Mutations of a minibinder against an Mth938-like domain-containing protein

The target was an Mth938-like domain-containing protein from unclassified Kangiella.

Target sequence: MNSYDNSKIIINGVSYSEPIAINGEKIITNSAIPAIKDMSIKDLKSLGFSDYEVVLLGTGNTLEFPDWELVEEAQCLGTPLEIMNTGAACRTFAILAGEGRKVLAILQP

Starting binder sequence: SREEERERALKRVLDYIDTLIEAFRDNPEAVEKLRKIREIVIENPHLIYYVGSVIRFLIVNYEDREEAERVISQFYDSISN

The two are predicted to dock like this:
Amino acid sequence: MNSYDNSKIIINGVSYSEPIAINGEKIITNSAIPAIKDMSIKDLKSLGFSDYEVVLLGTGNTLEFPDWELVEEAQCLGTPLEIMNTGAACRTFAILAGEGRKVLAILQP
Amino acid sequence: SREEERERALKRVLDYIDTLIEAFRDNPEAVEKLRKIREIVIENPHLIYYVGSVIRFLIVNYEDREEAERVISQFYDSISN
Repeated sequence: MNSYDNSKIIINGVSYSEPIAINGEKIITNSAIPAIKDMSIKDLKSLGFSDYEVVLLGTGNTLEFPDWELVEEAQCLGTPLEIMNTGAACRTFAILAGEGRKVLAILQP
Repeated sequence: SREEERERALKRVLDYIDTLIEAFRDNPEAVEKLRKIREIVIENPHLIYYVGSVIRFLIVNYEDREEAERVISQFYDSISN
């Protein structure tokens, strides 16, 4: 069960205070995930974002805005980037992954 | 075509903004900011998907009125320089 509470991301009972990425199978730990304001298309590509139907960008406790170029470039490459707070991202991920859809969630604590 | 997809995306974003304007009609400050965001996306087609992402978040989450009003204000400040 994935959740977000008190700036901590909880995946299968394990607490994360650092940014992580998840898909329907695993926690993706071999890529550095920068702060929202520093994120670029190279970061999304390193996570294999174009293999997914959608990328959920959980921006922490409250909504933060990445560079507009990031969102537009992701869309142009065929995978929309949806911006939301991390709690909303966890809930949305659970629904989409539970439906068997190929979703990547990039979560800031 | 890509041009047709972008025009459809624009129409959806404008419709969502109009829905939010009606939902927040009791808050004139929020309505004014939403109207300005609407003008910005019309004048700046390169922002359609960026604005669309934030507007879709608001459409799904505006039951939390205080948070939604905060997001509207912060987003407006972000894109209006």

All structures and changes in binding reported here were predicted by computation, and none was measured.

1. The first mutant combined p.Ser53Asp and p.Phe57Val in binder helix 3. Ser53 had hydrogen-bonded to the backbone of target strand residues Leu81 and Ile83, while Phe57 had rested against target Leu63 and Met84. The mutant was predicted to show much weaker binding than the starting baseline. No reliable pose emerged. Placing a carboxylate against the strand and shrinking a hydrophobic side chain were both plausible causes.

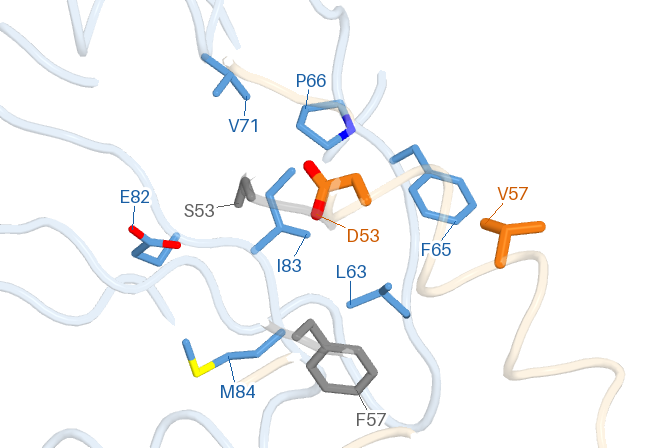
Mutations p.Ser53Asp and p.Phe57Val overlaid on the earlier pose, with old side chains gray, new ones orange and target residues, including Leu63, Ile83 and Met84, blue. Throughout, dashed lines are the polar contacts of just the one model drawn; only those that persist from model to model count as bonds in the text.

2. Mutation p.Val54Met replaced a helix 3 residue that lay against target Phe65. It was expected to render the binder far less potent at binding than the baseline. The complex could not be modelled with confidence, perhaps because the longer methionine did not fit the space occupied by valine.

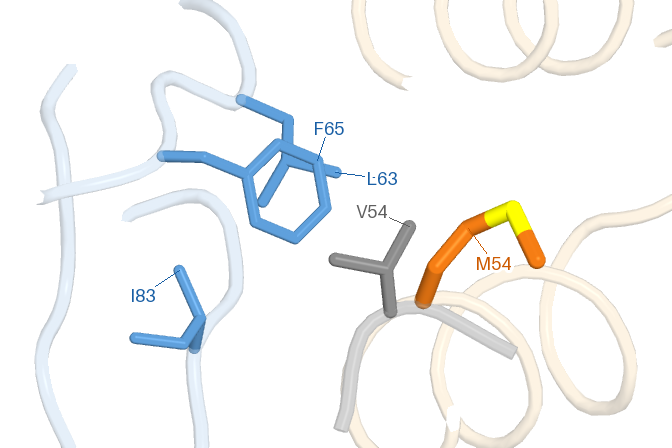
Mutation p.Val54Met with target Leu63, Phe65 and Ile83.

3. Mutations p.Tyr50His and p.Gln74Met were introduced together. Tyr50, in helix 3, had packed against target Trp68, Val71 and Ile83 and hydrogen-bonded to Glu72 and the Pro66 backbone; Gln74, in helix 4, had touched target Phe65. This binder was computed to bind far less avidly than the baseline. Met74 still met Phe65, but His50 retained only Trp68 and Val71, and the backbone of binder residues 48–50 released target Glu72. The smaller, more polar ring probably suited this hydrophobic patch poorly, although its effect was not isolated.

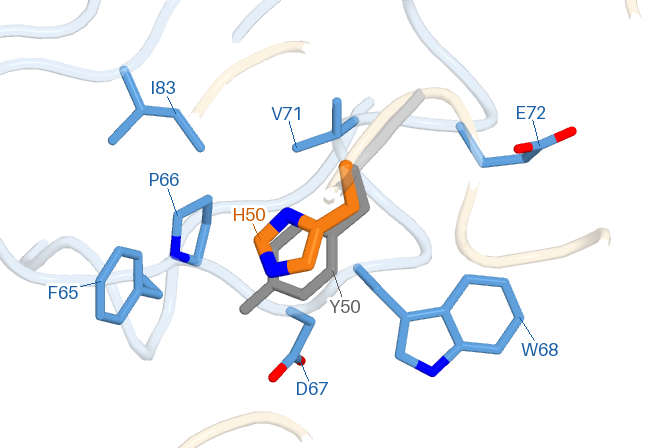
Mutation p.Tyr50His with target Pro66, Trp68, Val71, Glu72 and Ile83.

4. Mutation p.His46Asn altered a binder loop residue that leaned on target Trp68. The mutant was predicted to show weaker binding than the baseline. Asn46 also touched Trp68, so the contacts did not explain the difference.

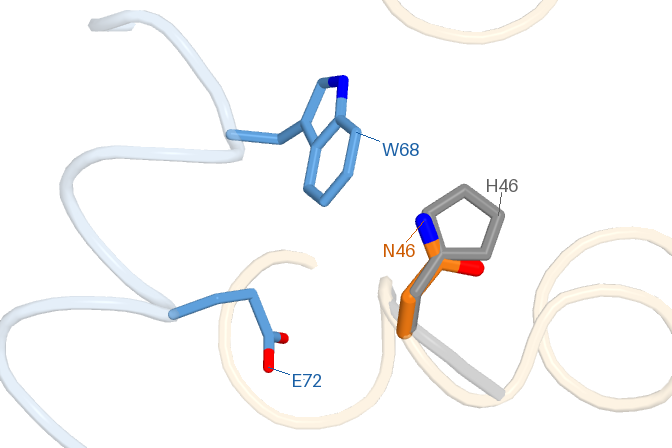
Mutation p.His46Asn with target Trp68 and Glu72.

5. This mutant carried p.Ser53Val, p.Tyr62Thr and p.Ser78Tyr. Ser53 had bonded to the target strand, loop residue Tyr62 had made no lasting contact, and Ser78 in helix 4 had only grazed target Phe65. The combination was expected to make binding less potent than at baseline. Tyr78 reached Phe65 and bonded to the target Pro66 backbone, while Thr62 stayed off the target. Val53 touched target Glu82 and Ile83 but lacked a hydroxyl to bond to the strand, a loss that may have outweighed the gains.

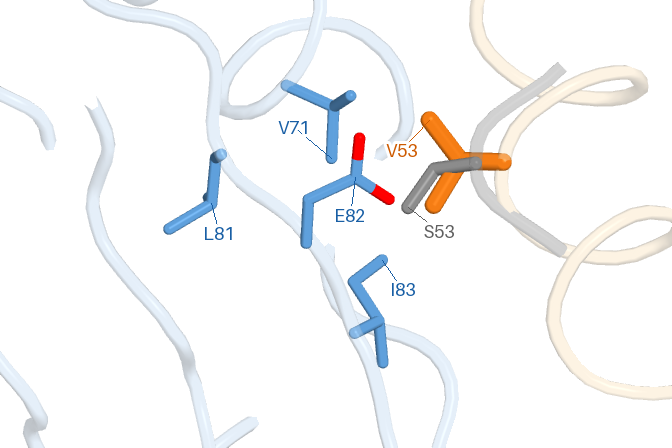
Mutation p.Ser53Val with target Leu81, Glu82 and Ile83.

6. Mutation p.Tyr50Trp enlarged the ring lying among target Trp68, Val71 and Ile83. The binder was computed to bind less avidly than the baseline. Trp50 kept the bond to the target Pro66 backbone but lost Ile83, and binder residues 48–50 gave up their backbone bonds to target Glu72. The bulky indole possibly displaced the start of helix 3.

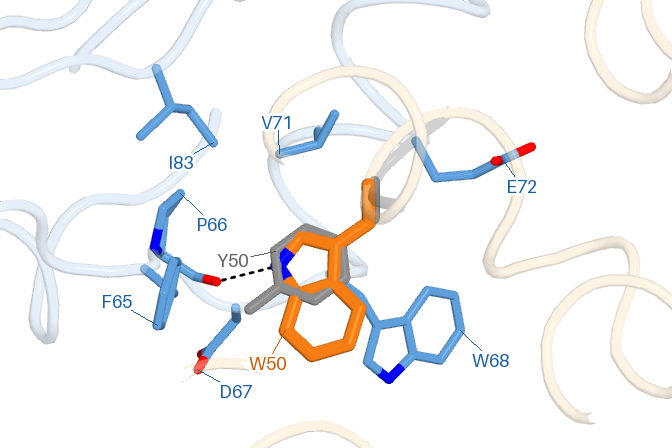
Mutation p.Tyr50Trp with target Pro66, Trp68, Val71, Glu72 and Ile83.

7. Mutations p.Tyr49Val, p.Tyr50Phe and p.Ser78Tyr were combined. Tyr49 had lain against target Glu72 and Gln75, Tyr50 had occupied the hydrophobic patch, and Ser78 had scarcely reached the target. The mutant was predicted to show stronger binding and became the baseline. The pose shifted: Val49 moved onto target Pro80 and Glu82, Phe50 added Leu81 to its packing, and Tyr78 covered Phe65, Pro66 and Trp68 while taking over the bond to the Pro66 backbone. Broader hydrophobic contact apparently offset lost interactions with target Glu72, including the salt bridge from binder Arg6, but no single mutation could be credited.

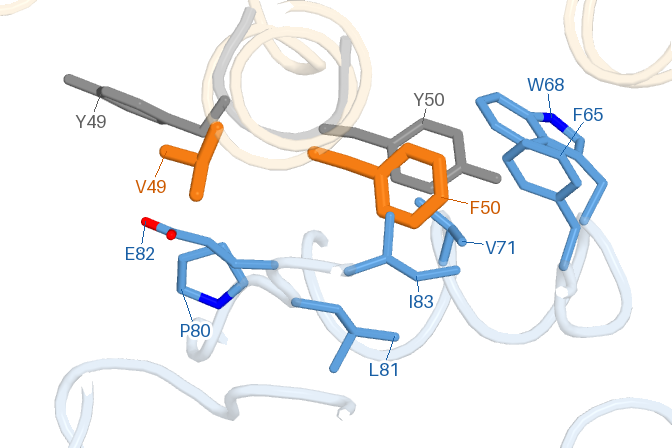
Mutations p.Tyr50Phe and p.Tyr49Val, with the old binder overlaid on the new pose, near target Trp68, Val71, Pro80, Leu81 and Ile83.

8. Mutation p.Phe57Tyr added a hydroxyl to a ring that now contacted target Leu63 and Asn85. It was expected to render the binder more potent at binding than the baseline and was carried forward. Tyr57 kept the same partners, while binder Val54 gained target Ile83 and the His46 backbone bonded to target Gln75. The hydroxyl may have suited the partly polar surroundings, although it formed no evident hydrogen bond.

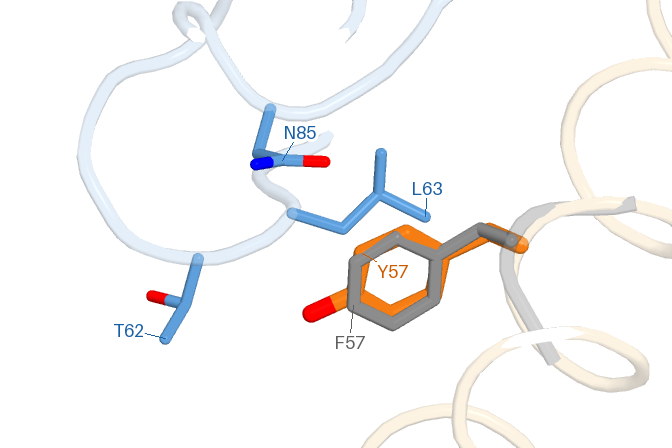
Mutation p.Phe57Tyr with target Thr62, Leu63 and Asn85.

9. Mutation p.Leu47Tyr changed a loop residue nestled against Trp68, Glu72 and Gln75 of the target helix. This binder was computed to bind much less avidly than the baseline. Tyr47 retained only Trp68, and binder Val49 slid from target Pro80 and Glu82 toward the helix. The rigid ring was probably too large to sit as leucine had.

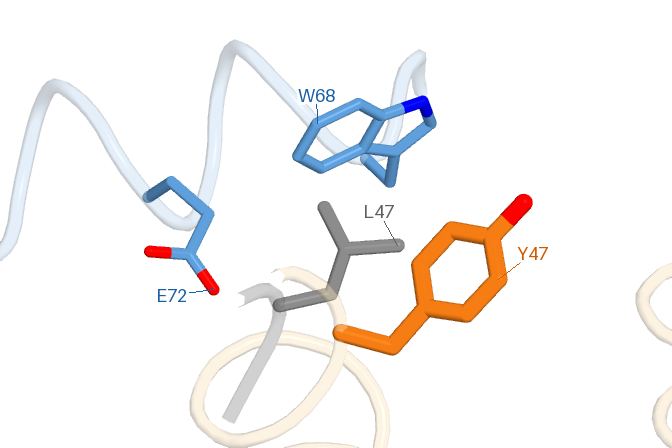
Mutation p.Leu47Tyr, with the old binder overlaid on the new pose, near target Trp68 and Glu72.

10. Mutations p.Glu5Met and p.Gln74Arg were paired. Glu5, in helix 1, had no persistent target contact, and Gln74 had rested on target Phe65. The mutant was predicted to show far weaker binding than the baseline. Met5 remained off the interface, Arg74 exchanged Phe65 for hydrogen bonds to target Thr62 and the Leu63 backbone, and binder Val49 again left target Pro80 and Glu82. The contacts did not reveal which mutation was responsible.

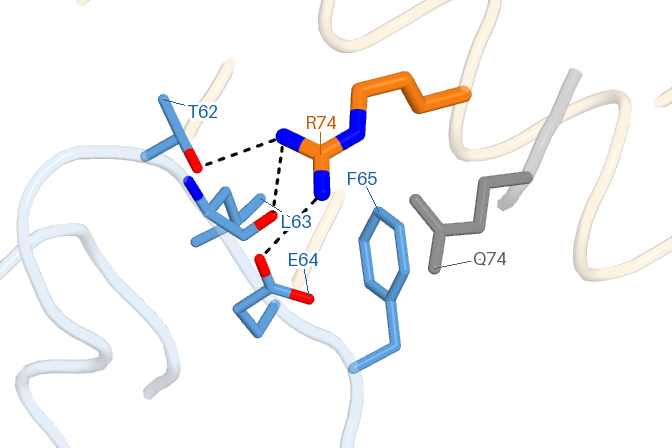
Mutation p.Gln74Arg with target Thr62, Leu63, Glu64 and Phe65.

11. This mutant combined p.Phe50Leu and p.Glu69Arg. Phe50 had packed against target Trp68, Val71, Leu81 and Ile83, whereas Glu69 in helix 4 had no stable partner on the target. The pair was expected to make binding much less potent than at baseline. Leu50 lost Val71 and Leu81, and Arg69 found no partner. Leucine probably underfilled the patch, though the charge reversal could also have contributed.

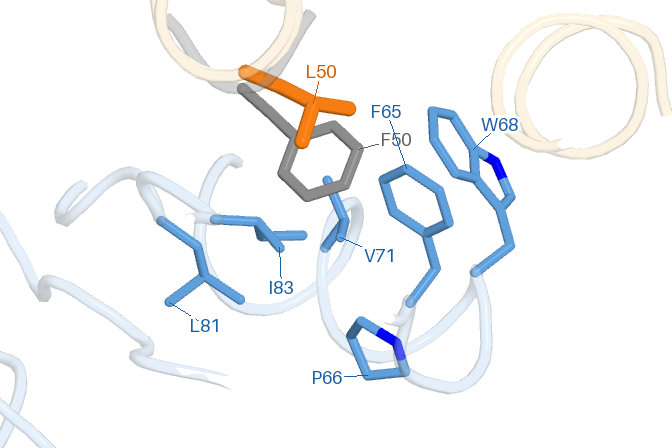
Mutation p.Phe50Leu with target Trp68, Val71, Leu81 and Ile83.

12. Mutation p.Ser53Val was tested alone, replacing a serine that touched target Glu82 and bonded to the Ile83 backbone. The binder was computed to bind far less avidly than the baseline. Val53 packed against both residues without the hydrogen bond, and binder Val49 was displaced from target Pro80 and Glu82. Together with mutants 1 and 5, this suggested that the strand edge required a small hydrogen-bond donor.

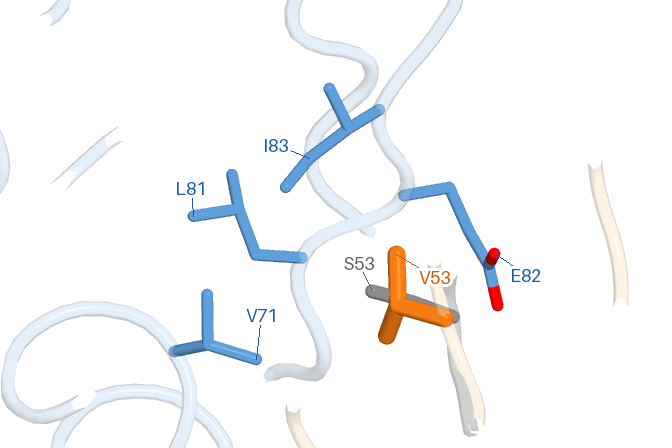
Mutation p.Ser53Val, with the old binder overlaid on the new pose, near target Leu81, Glu82 and Ile83.

13. Mutations p.Val51Ile and p.Tyr78Trp were introduced together. Val51, in helix 3, had no regular target contact; Tyr78 had covered target Phe65, Pro66 and Trp68. The mutant was predicted to show stronger binding and became the baseline. Trp78 preserved the bond to the Pro66 backbone and packed against target Phe65, Trp68 and Val71. Binder Phe50 traded Trp68 for Phe65, and His46 bonded to target Glu72. The indole plausibly filled more of the hydrophobic surface, although Ile51, still off the interface, may have helped within the binder.

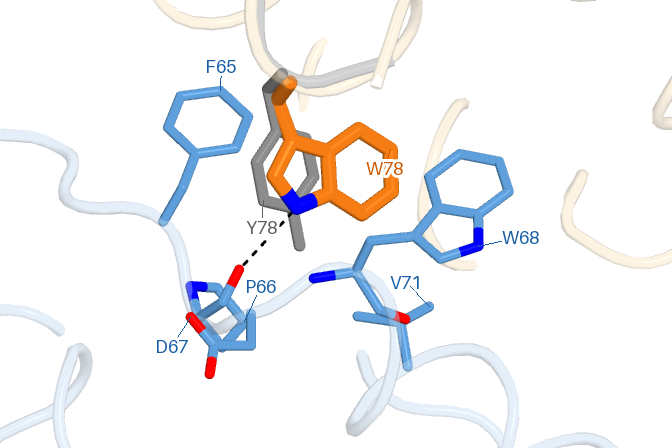
Mutation p.Tyr78Trp with target Phe65, Pro66, Trp68 and Val71.

14. This mutant carried p.Glu5Met, p.Gln74Arg and p.Trp78Tyr. Glu5 had been off the interface, Gln74 had touched target Phe65, and Trp78 had spanned target Phe65, Trp68 and Val71. The set was expected to render the binder far less potent at binding than the baseline. Arg74 formed a salt bridge with target Glu64, and Met5 made no contact. Tyr78 kept Phe65 and the Pro66 bond but lost Trp68 and Val71, which may have accounted for part of the decline.

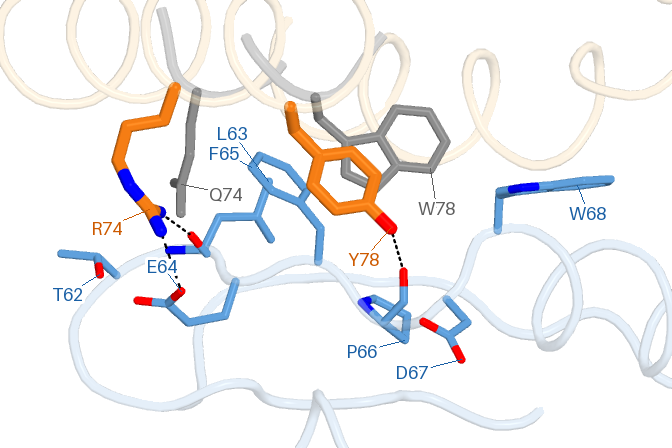
Mutations p.Trp78Tyr and p.Gln74Arg, with the old binder overlaid on the new pose, near target Glu64, Phe65, Pro66 and Trp68.

15. Mutations p.His46Lys and p.Trp78Tyr replaced the histidine bonded to target Glu72 and the tryptophan reaching target Val71. This binder was computed to bind less avidly than the baseline. Despite its charge, Lys46 did not pair with Glu72 and lay against target Gln75 instead. Binder Leu47 lost both of these residues, and Tyr78 fell short of Val71. Either mutation could have loosened the grip on the target helix.

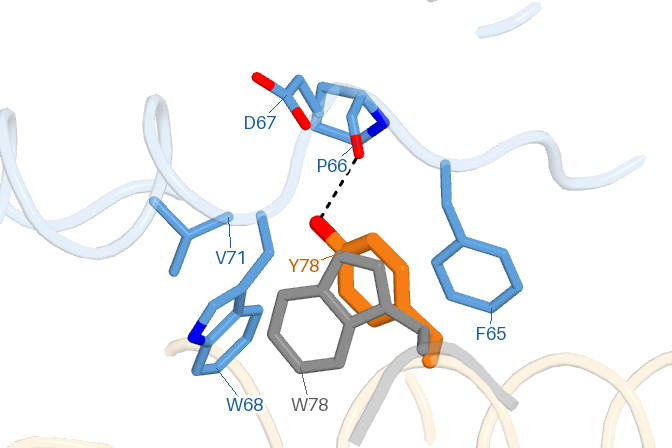
Mutation p.Trp78Tyr with target Phe65, Pro66, Trp68 and Val71.

16. Mutation p.Gln74Arg was tested alone, changing the glutamine that rested on target Phe65. The mutant was predicted to show binding on par with the baseline and was not retained. Arg74 kept Phe65 and added a salt bridge to target Glu64, whose benefit was perhaps offset by desolvation. This cast suspicion on p.Glu5Met, shared by mutants 10 and 14, although that mutation was never isolated.

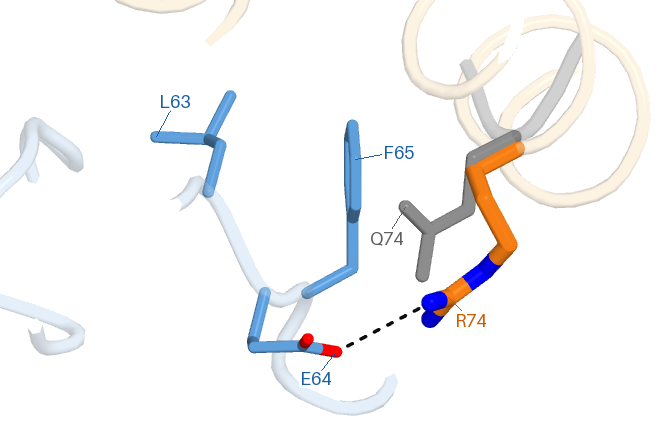
Mutation p.Gln74Arg with target Leu63, Glu64 and Phe65.

Mutant 13 was the best design overall, with a confidently modelled interface and much stronger predicted binding than the starting binder. Relative to the start, it carried p.Tyr49Val, p.Tyr50Phe, p.Val51Ile, p.Phe57Tyr and p.Ser78Trp.

Final binder sequence: SREEERERALKRVLDYIDTLIEAFRDNPEAVEKLRKIREIVIENPHLIVFIGSVIRYLIVNYEDREEAERVISQFYDWISN

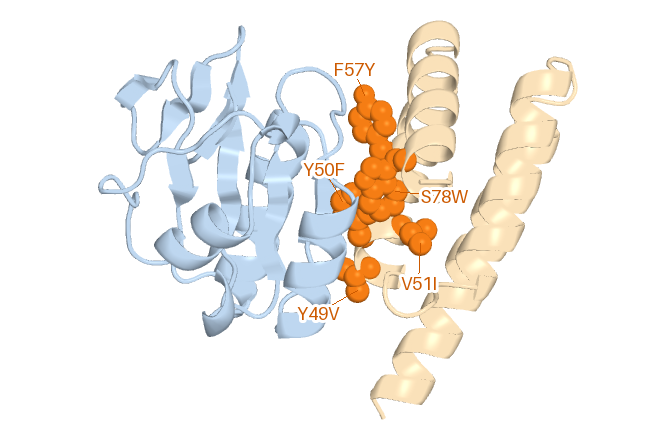
The final complex, with the target pale blue, the binder pale orange and side chains differing from the start as orange spheres.

The predictions favored hydrophobic coverage of target Phe65, Trp68, Val71, Leu81 and Ile83 by binder helices 3 and 4. The preferred arrangement had a phenyl ring at binder position 50, a compact valine at 54 and a large aromatic at 78 that also donated a hydrogen bond to the target Pro66 backbone. Along the target strand, binder Ser53 supplied a small hydroxyl for the Ile83 backbone, flanked by Val49 against Pro80 and by Arg56 paired with Glu82. At the edges, the models favored binder Tyr57 against target Leu63 and Asn85, and His46 and Leu47 against the target helix; position 74 accepted glutamine or arginine.

The predictions argued against added bulk at binder positions 47 and 54, tryptophan at 50, and replacement of Ser53 or His46. Less directly, because other mutations accompanied them, they disfavored smaller side chains at 50, 57 and 78, and methionine in place of Glu5.